Nanobody interface review: a DUF465 target

The target is a DUF465 domain-containing protein from Rhodobacterales, possibly a single domain of a longer chain. Its site is largely helical and mixes exposed hydrophobic side chains with charged ones, many of them basic.

Target sequence: MWRTLPMAEMMHEIADDFPEFADKLTTMREADTGFAEKLAEYDLLNKKVIEAETREKPTHHFREEALKKKRALLKDEIYTVLSA

Starting nanobody (VHH): QVQLQESGGGLVQAGGSLRLSCTTSGFTSSIILMSWFRQAPGEEREFVGAISAATGATDYADSVKGRFTISRDNAKNTFYLQMNSLKTEDTAVYYCAAITATYSGLTDDSDYDYWGQGTQVTVSS

Predicted structure:
């Protein structure tokens, strides 16, 4: 049961992080191509972080840390857009 | 336009030393991690080492620890791979690769946003 692949969960994680912006997320994804691309980048990056954490690829601790930092920076950019 | 360009490769005798350079240009976002990789013919690409741009901390593959050192010269926008006590098994094309703070058109195939074209290192016995 709890070894289910998280692919669907990865696709929904950004919306779960900002429930107060759920409507704005949906609207801007449809209306703003640049924002939609940023969300797609976040989803791909989150997949890469999860793969590094679960050892699906050979991992170097500096690589995992760098990907996590990149994810955090991109999440902050998304929040800035949503909260404007 | 963003570029990484390796240089300094060549032919060297076993036991010798060589310094590779990775010159960066056109970057509009911060480099988070610079890594060196190598690939010998018919083999998979192998991690050599990395330097954190934020802290300057380094890490290396076991096969090169104690022989290779990564450093950075911010004034020249250049990263270095100093290779000492070279062995014939170090023969490969060497690449630098960067993870940056922002999206650059990532693919599913790579964690690294940018790659150099590579420089050949040949270690003769």
């Amino acid at each position: 049961m709890w070894r289910t692949l998280p692919m669907a969960e990865m696709m929904h994680e950004i919306a779960d992080d900002f429930p107060e912006f759920a409507d704005k997320l949906t609207t801007m994804r449809e209306a703003d191509t640049g924002f939609a691309e940023k969300l797609a980048e976040y989803d791909l990056l989150n997949k890469k972080v999860i793969e590094a954490e679960t050892r699906e690829k050979p991992t170097h601790h500096f690589r995992e840390e760098a990907l996590k930092k990149k994810r955090a920076l991109l999440k902050d950019e998304i929040y800035t857009v949503l909260s404007a | 336009q963003v570029q990484l360009q390796e240089s300094g490769g060549g032919l060297v005798q076993a036991g010798g030393s060589l310094r590779l350079s990775c010159t960066t240009s056109g970057f509009t976002s911060s480099i988070i991690l610079m890594s060196w990789f190598r690939q010998a013919p018919g083999e998979e690409r192998e991690f050599v080492g990395a330097i954190s741009a934020a802290t300057g901390a380094t890490d290396y593959a076991d096969s090169v620890k104690g022989r290779f050192t990564i450093s950075r010269d911010n004034a020249k926008n250049t990263f270095y791979l100093q290779m000492n006590s070279l062995k014939t098994e170090d023969t490969a094309v060497y690449y630098c690769a960067a993870i940056t703070a922002t999206y650059s058109g990532l693919t599913d195939d790579s964690d690294y946003d940018y790659w150099g074209q590579g420089t050949q290192v040949t270690v003769s016995s």

All structures and outcomes here are computed, and none has been tested experimentally. Numbering is sequential along each chain, with no antibody scheme applied.

At the start, binder L33, A57 and D59 gather around target F62, while binder I32, L33 and I99 cover target A66. The binder's CDR3 loop hydrogen-bonds through its backbone to target K48 and K70. Its D111 forms salt bridges with target K48 and R63, and its D113 with target K70. Each variant is compared with the parent, the best design so far.

1. A50->Y in CDR2 is disfavored by the calculation. The alanine only grazes target F62, and with tyrosine the binder has no reliable placement. There may be too little room here for an aromatic ring.

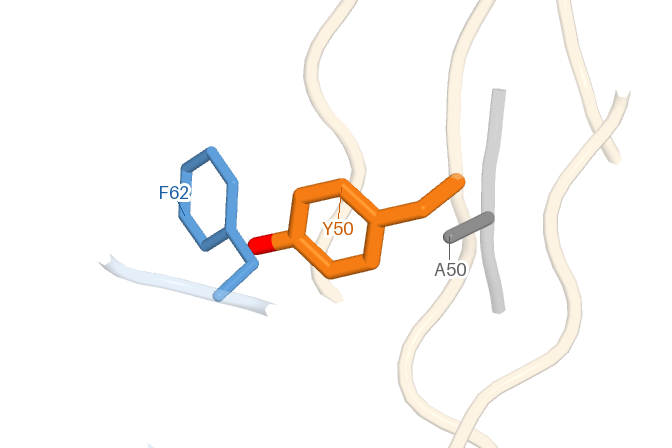
A50->Y beside target F62, with the old side chain gray, the new one orange and target residues blue. The close-ups each come from a single predicted structure, whose polar contacts are dashed; a bond that most other predictions lack is treated as absent in the text.

2. I99->M/Y103->P in CDR3 leaves the modelled interface about level, so the parent stays. Methionine extends the contact at target A66 to L67 and K70, and binder L106 settles against target L44. Proline gives up most of the tyrosine's packing on target E41, so gains and losses may cancel.

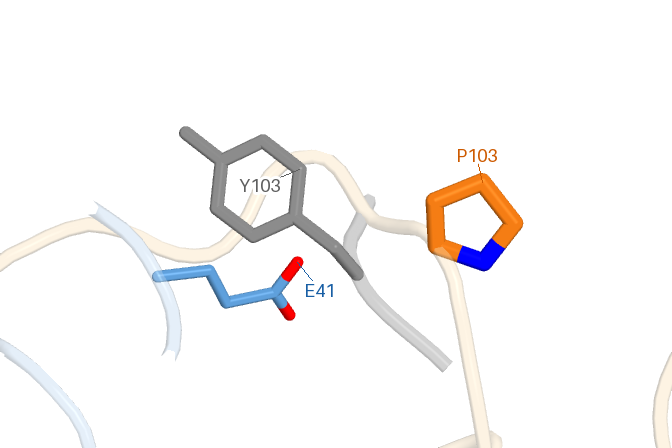
Y103->P near target E41.

3. A57->S in CDR2 makes no appreciable difference and is not kept. Both small side chains rest on target F62, and the added hydroxyl finds no evident partner.

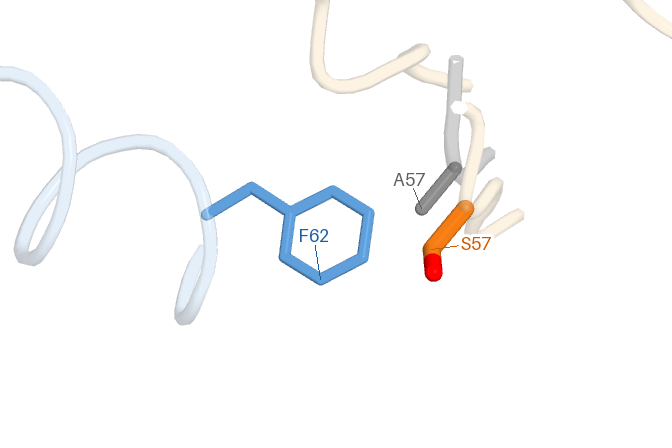
A57->S beside target F62.

4. L106->E in CDR3 is neutral in the calculation and is set aside. Glancing contacts with target L44 and K70 give way to a salt bridge with K48. Binder D109 also pairs with target K57, and binder L33 reaches target R63. Exposed ion pairs often barely repay the cost of shedding water, which may apply here.

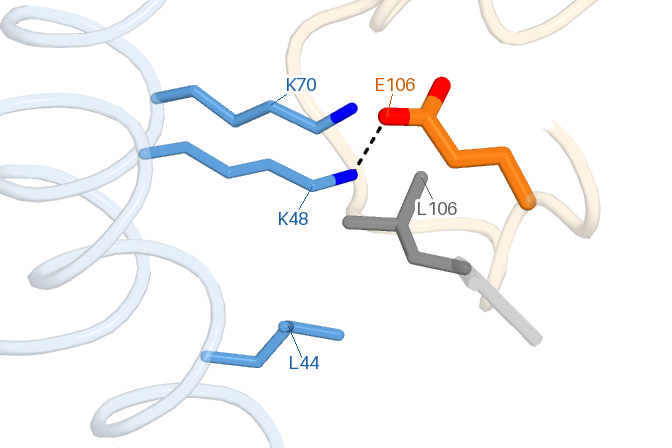
L106->E among target L44, K48 and K70.

5. With L33->I/D59->N, the modelled interface deteriorates sharply. In the parent, both residues lie against target F62, and the CDR1 leucine also covers target A66. The variant cannot be placed with confidence. Branching closer to the backbone at 33 or loss of charge at 59 could be responsible, but the two are not separated.

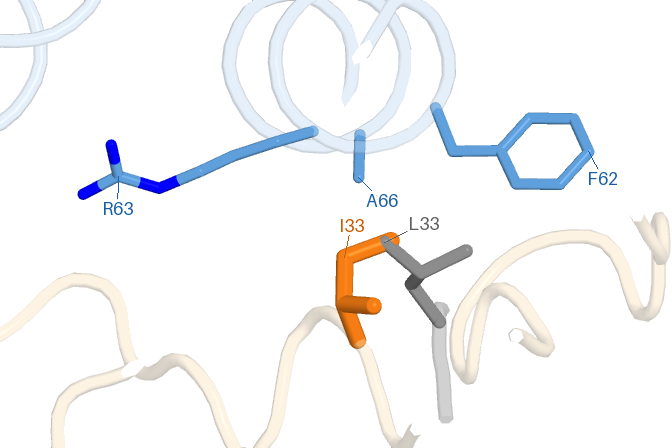
L33->I with target F62, R63 and A66.

6. A57->S/D108->K comes out even with the parent and is not carried forward. Serine again preserves the contact with target F62. In CDR3, lysine skims target L44 and K48 just as aspartate does, perhaps too loosely for the charge reversal to matter.

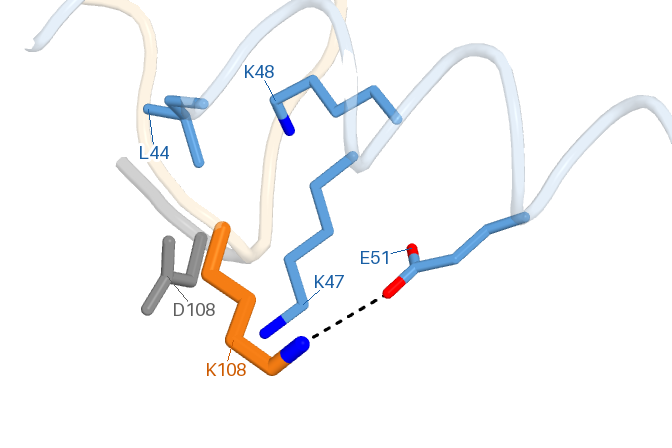
D108->K near target L44, K47, K48 and E51.

7. Y103->P/D108->P is neither favored nor disfavored, and the parent stands. Binder position 103 trades packing on target E41 for L74, while P108 gains a backbone hydrogen bond to target K48. The loop accommodates both prolines without a net predicted benefit.

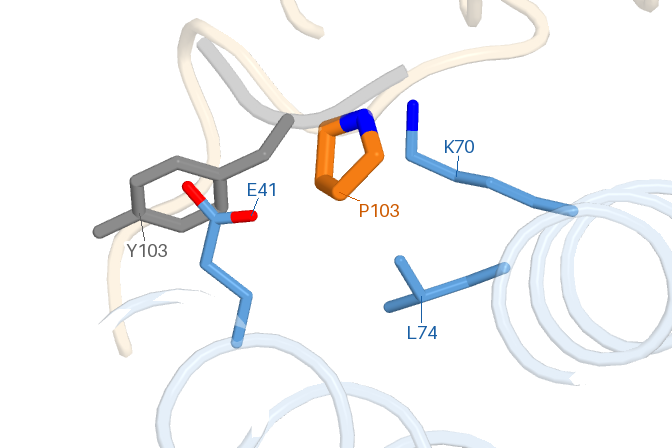
Y103->P with target E41, K70 and L74.

8. The calculation disfavors A57->W/T102->Q. The parent's alanine sits against target F62 and its T102 backbone bonds to target K70, whereas the variant has no dependable pose. Tryptophan may overfill a space that accepts alanine or serine, although glutamine could also disturb CDR3.

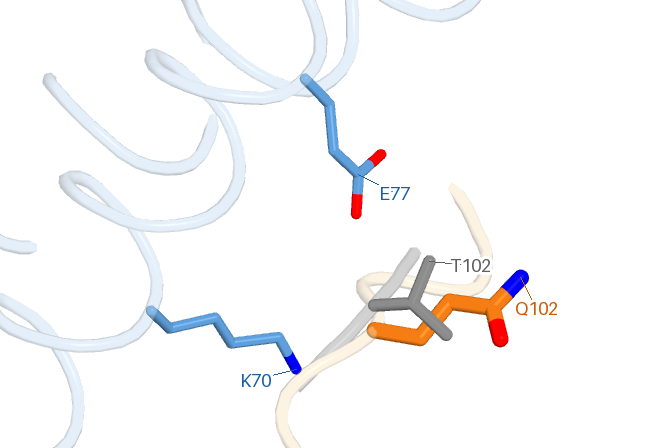
T102->Q near target K70 and E77.

9. I99->A is strongly disfavored. The CDR3 isoleucine packs against target A66, and trimming it to a methyl group leaves no convincing complex. A target alanine projects very little, so the binder probably has to supply the hydrophobic bulk that closes the gap.

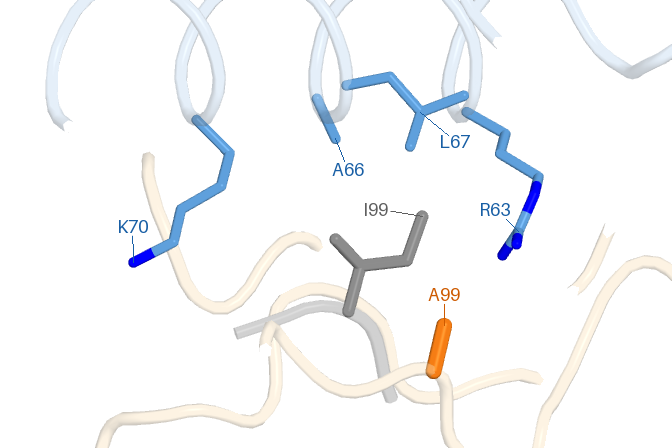
I99->A facing target R63, A66, L67 and K70.

10. With I32->L/T100->V, the modelled interface improves, and this variant becomes the parent. In CDR1, leucine stays against target K69 and K70, though its contact with A66 is less consistent. Valine retains the backbone bond to target K70, and binder L33 gains target R63. Nonpolar side chains may suit the lysines' hydrocarbon stems, but neither replacement can be credited alone.

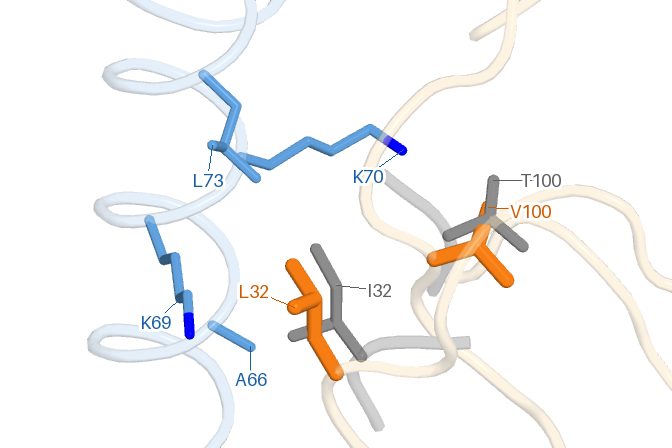
I32->L/T100->V with target A66, K69, K70 and L73.

11. I99->W/D111->I causes a large deterioration in the model. The parent's I99 covers target A66 and L67, while its D111 pairs with target K48 and R63 and lies against R63 and L67. No reliable pose survives. Crowding by tryptophan and loss of the acidic partner are both plausible causes.

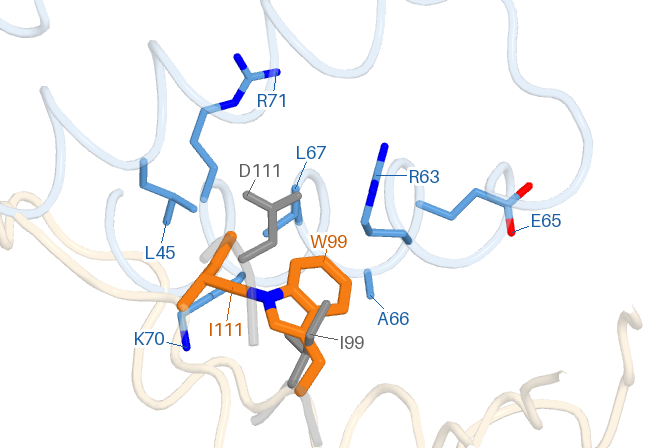
I99->W/D111->I laid onto the parent's pose, near target R63, A66, L67 and K70.

12. S52->Q in CDR2 is favored by the calculation and is carried forward. Serine scarcely reaches target F62, whereas glutamine packs against the ring and hydrogen-bonds to target E65. Its length and amide tip appear to serve the nonpolar and polar neighbors together. Elsewhere, binder Y103 gains a backbone bond to target K70, and binder S104 meets target E41.

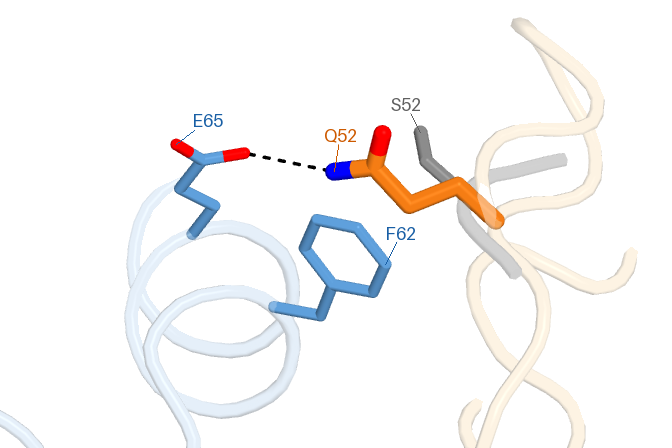
S52->Q beside target F62 and E65.

13. Under L32->V/Q52->S, the modelled interface deteriorates severely. The parent's L32 here spans target A66, K69 and K70, and its Q52 engages target F62 and E65. The variant has no trustworthy placement. Since serine at 52 supports a pose in variant 10, the shorter valine probably accounts for much of the damage.

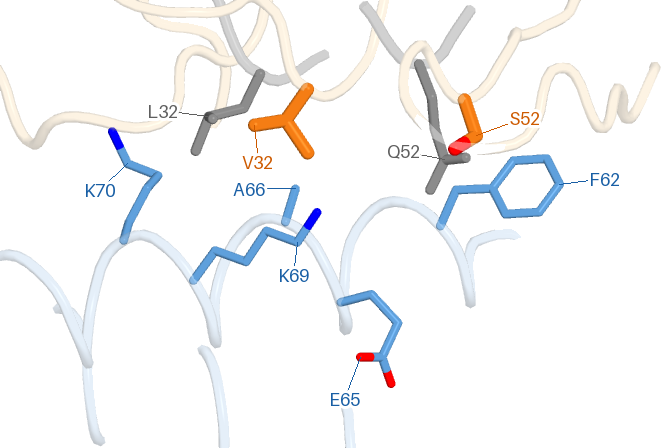
L32->V/Q52->S with target F62, E65, A66, K69 and K70.

14. D111->N/Y112->R in CDR3 is disfavored. The pose shifts, and neutral asparagine exchanges the salt bridges to target K48 and R63 for hydrogen bonds and packing around E41, L44, L45 and K48. Binder position 112 goes from brushing target R63 to brushing K48 and K70. Binder S110 gains hydrogen bonds, but Y103 and T107 lose theirs to the target lysines. Making the loop more positive plausibly suits this basic surface poorly.

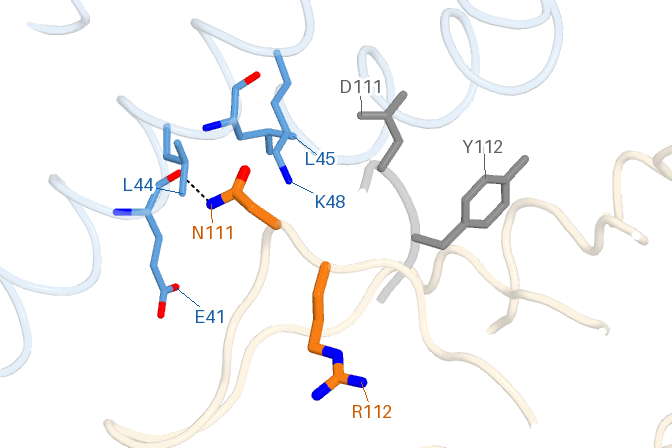
D111->N/Y112->R, with the parent laid onto the new pose, near target E41, L44, L45 and K48.

15. The calculation heavily disfavors L33->W/L106->M. In the parent, L33 fits against target F62, R63 and A66, and binder L106 lies along target K48 and K70. The variant yields no credible pose. Tryptophan may be too large for its space, though methionine's effect is not tested alone.

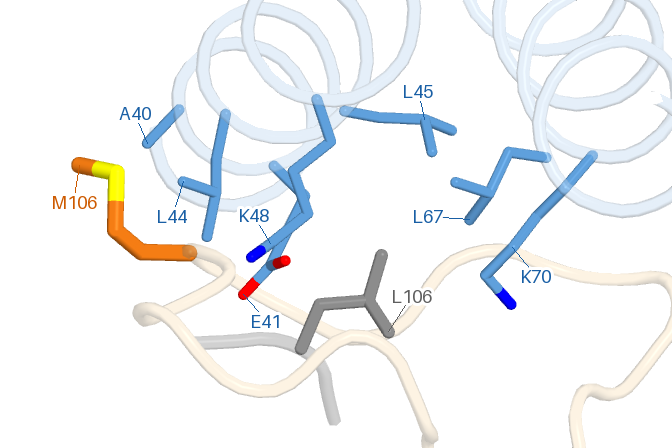
L106->M laid onto the parent's pose, near target L44, L45, K48 and K70.

16. Y103->P/D108->P, repeated on the current parent, improves the modelled interface and is kept. P103 has no stable target contact and loses the backbone bond to target K70. P108 gives up a salt bridge to target K47, keeps the backbone bond to K48 and packs on L44. Binder D59 gains target H60, and binder I99 and D111 add contacts with target R63. Binder L32, A57 and D111 lose their links to target A66, F62 and K48, respectively. The prolines may stiffen CDR3 in a useful shape, and their neutrality in variant 7 suggests that the benefit depends on the intervening replacements.

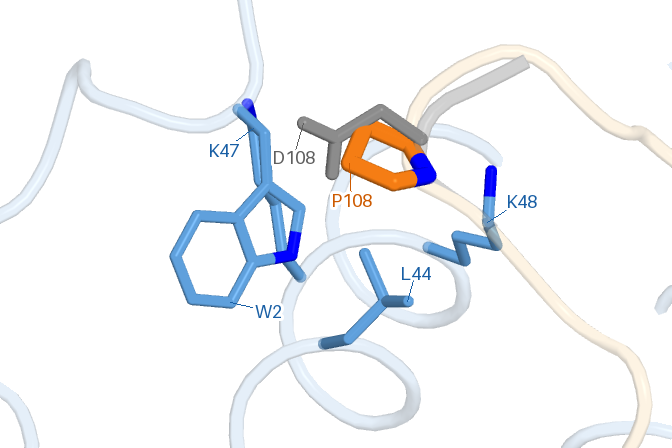
D108->P with target W2, L44, K47 and K48.

17. T58->F in CDR2 leaves the prediction essentially unchanged and is not adopted. Either residue makes only marginal contact with target F62, so the added ring apparently contributes no useful packing.

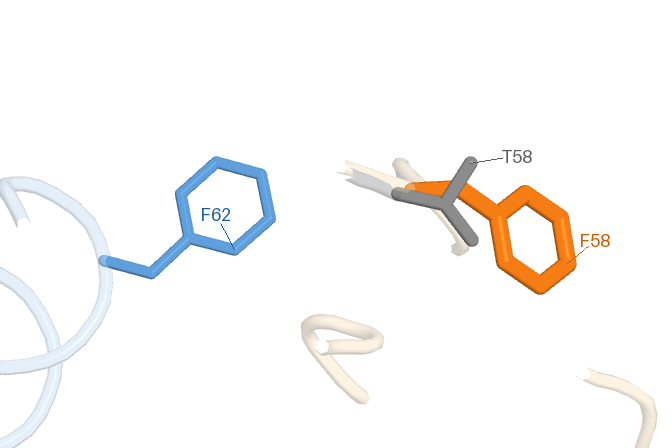
T58->F near target F62.

The best design overall is variant 16, carrying I32->L/S52->Q/T100->V/Y103->P/D108->P. The calculation favors it over the start by a wide margin and predicts its interface with confidence.

Final nanobody: QVQLQESGGGLVQAGGSLRLSCTTSGFTSSILLMSWFRQAPGEEREFVGAIQAATGATDYADSVKGRFTISRDNAKNTFYLQMNSLKTEDTAVYYCAAIVATPSGLTPDSDYDYWGQGTQVTVSS

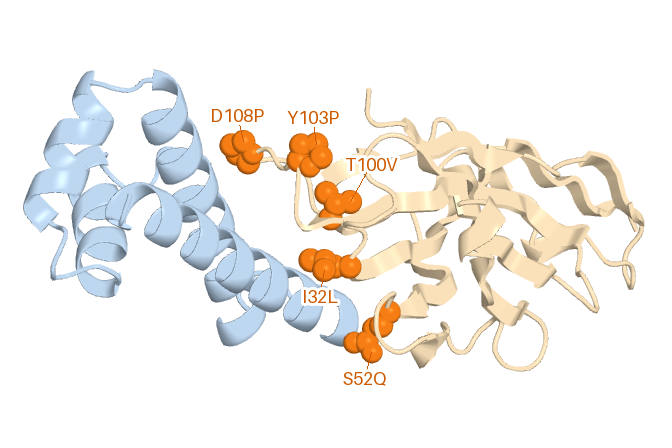
The final complex, with the target pale blue, the binder pale orange and side chains that differ from the start as orange spheres.

For this target, the predictions favor medium-sized aliphatic side chains over the helix running from F62 to K70. On the binder, that means leucine at 32 and 33 and isoleucine at 99, where methionine also appears tolerated. Glutamine at binder 52, reaching target F62 and E65, is the one gain traced to a single replacement. Binder D59 and framework F47 complete this side against target H60.

In CDR3, the predictions favor backbone hydrogen bonds from binder V100 to target K70 and from binder T107, P108 and S110 to target K48. Acidic binder D111 and D113 pair with target R63 and K70. Prolines at binder 103 and 108 help as a pair once L32, Q52 and V100 are present.

On the binder, the calculation argues against shrinking 99 or putting tyrosine at 50. Paired replacements also cast doubt on valine at 32, isoleucine at 33, asparagine at 59, tryptophan at 33, 57 or 99, and loss of the negative charge at 111. Extra peripheral salt bridges bring no clear predicted gain.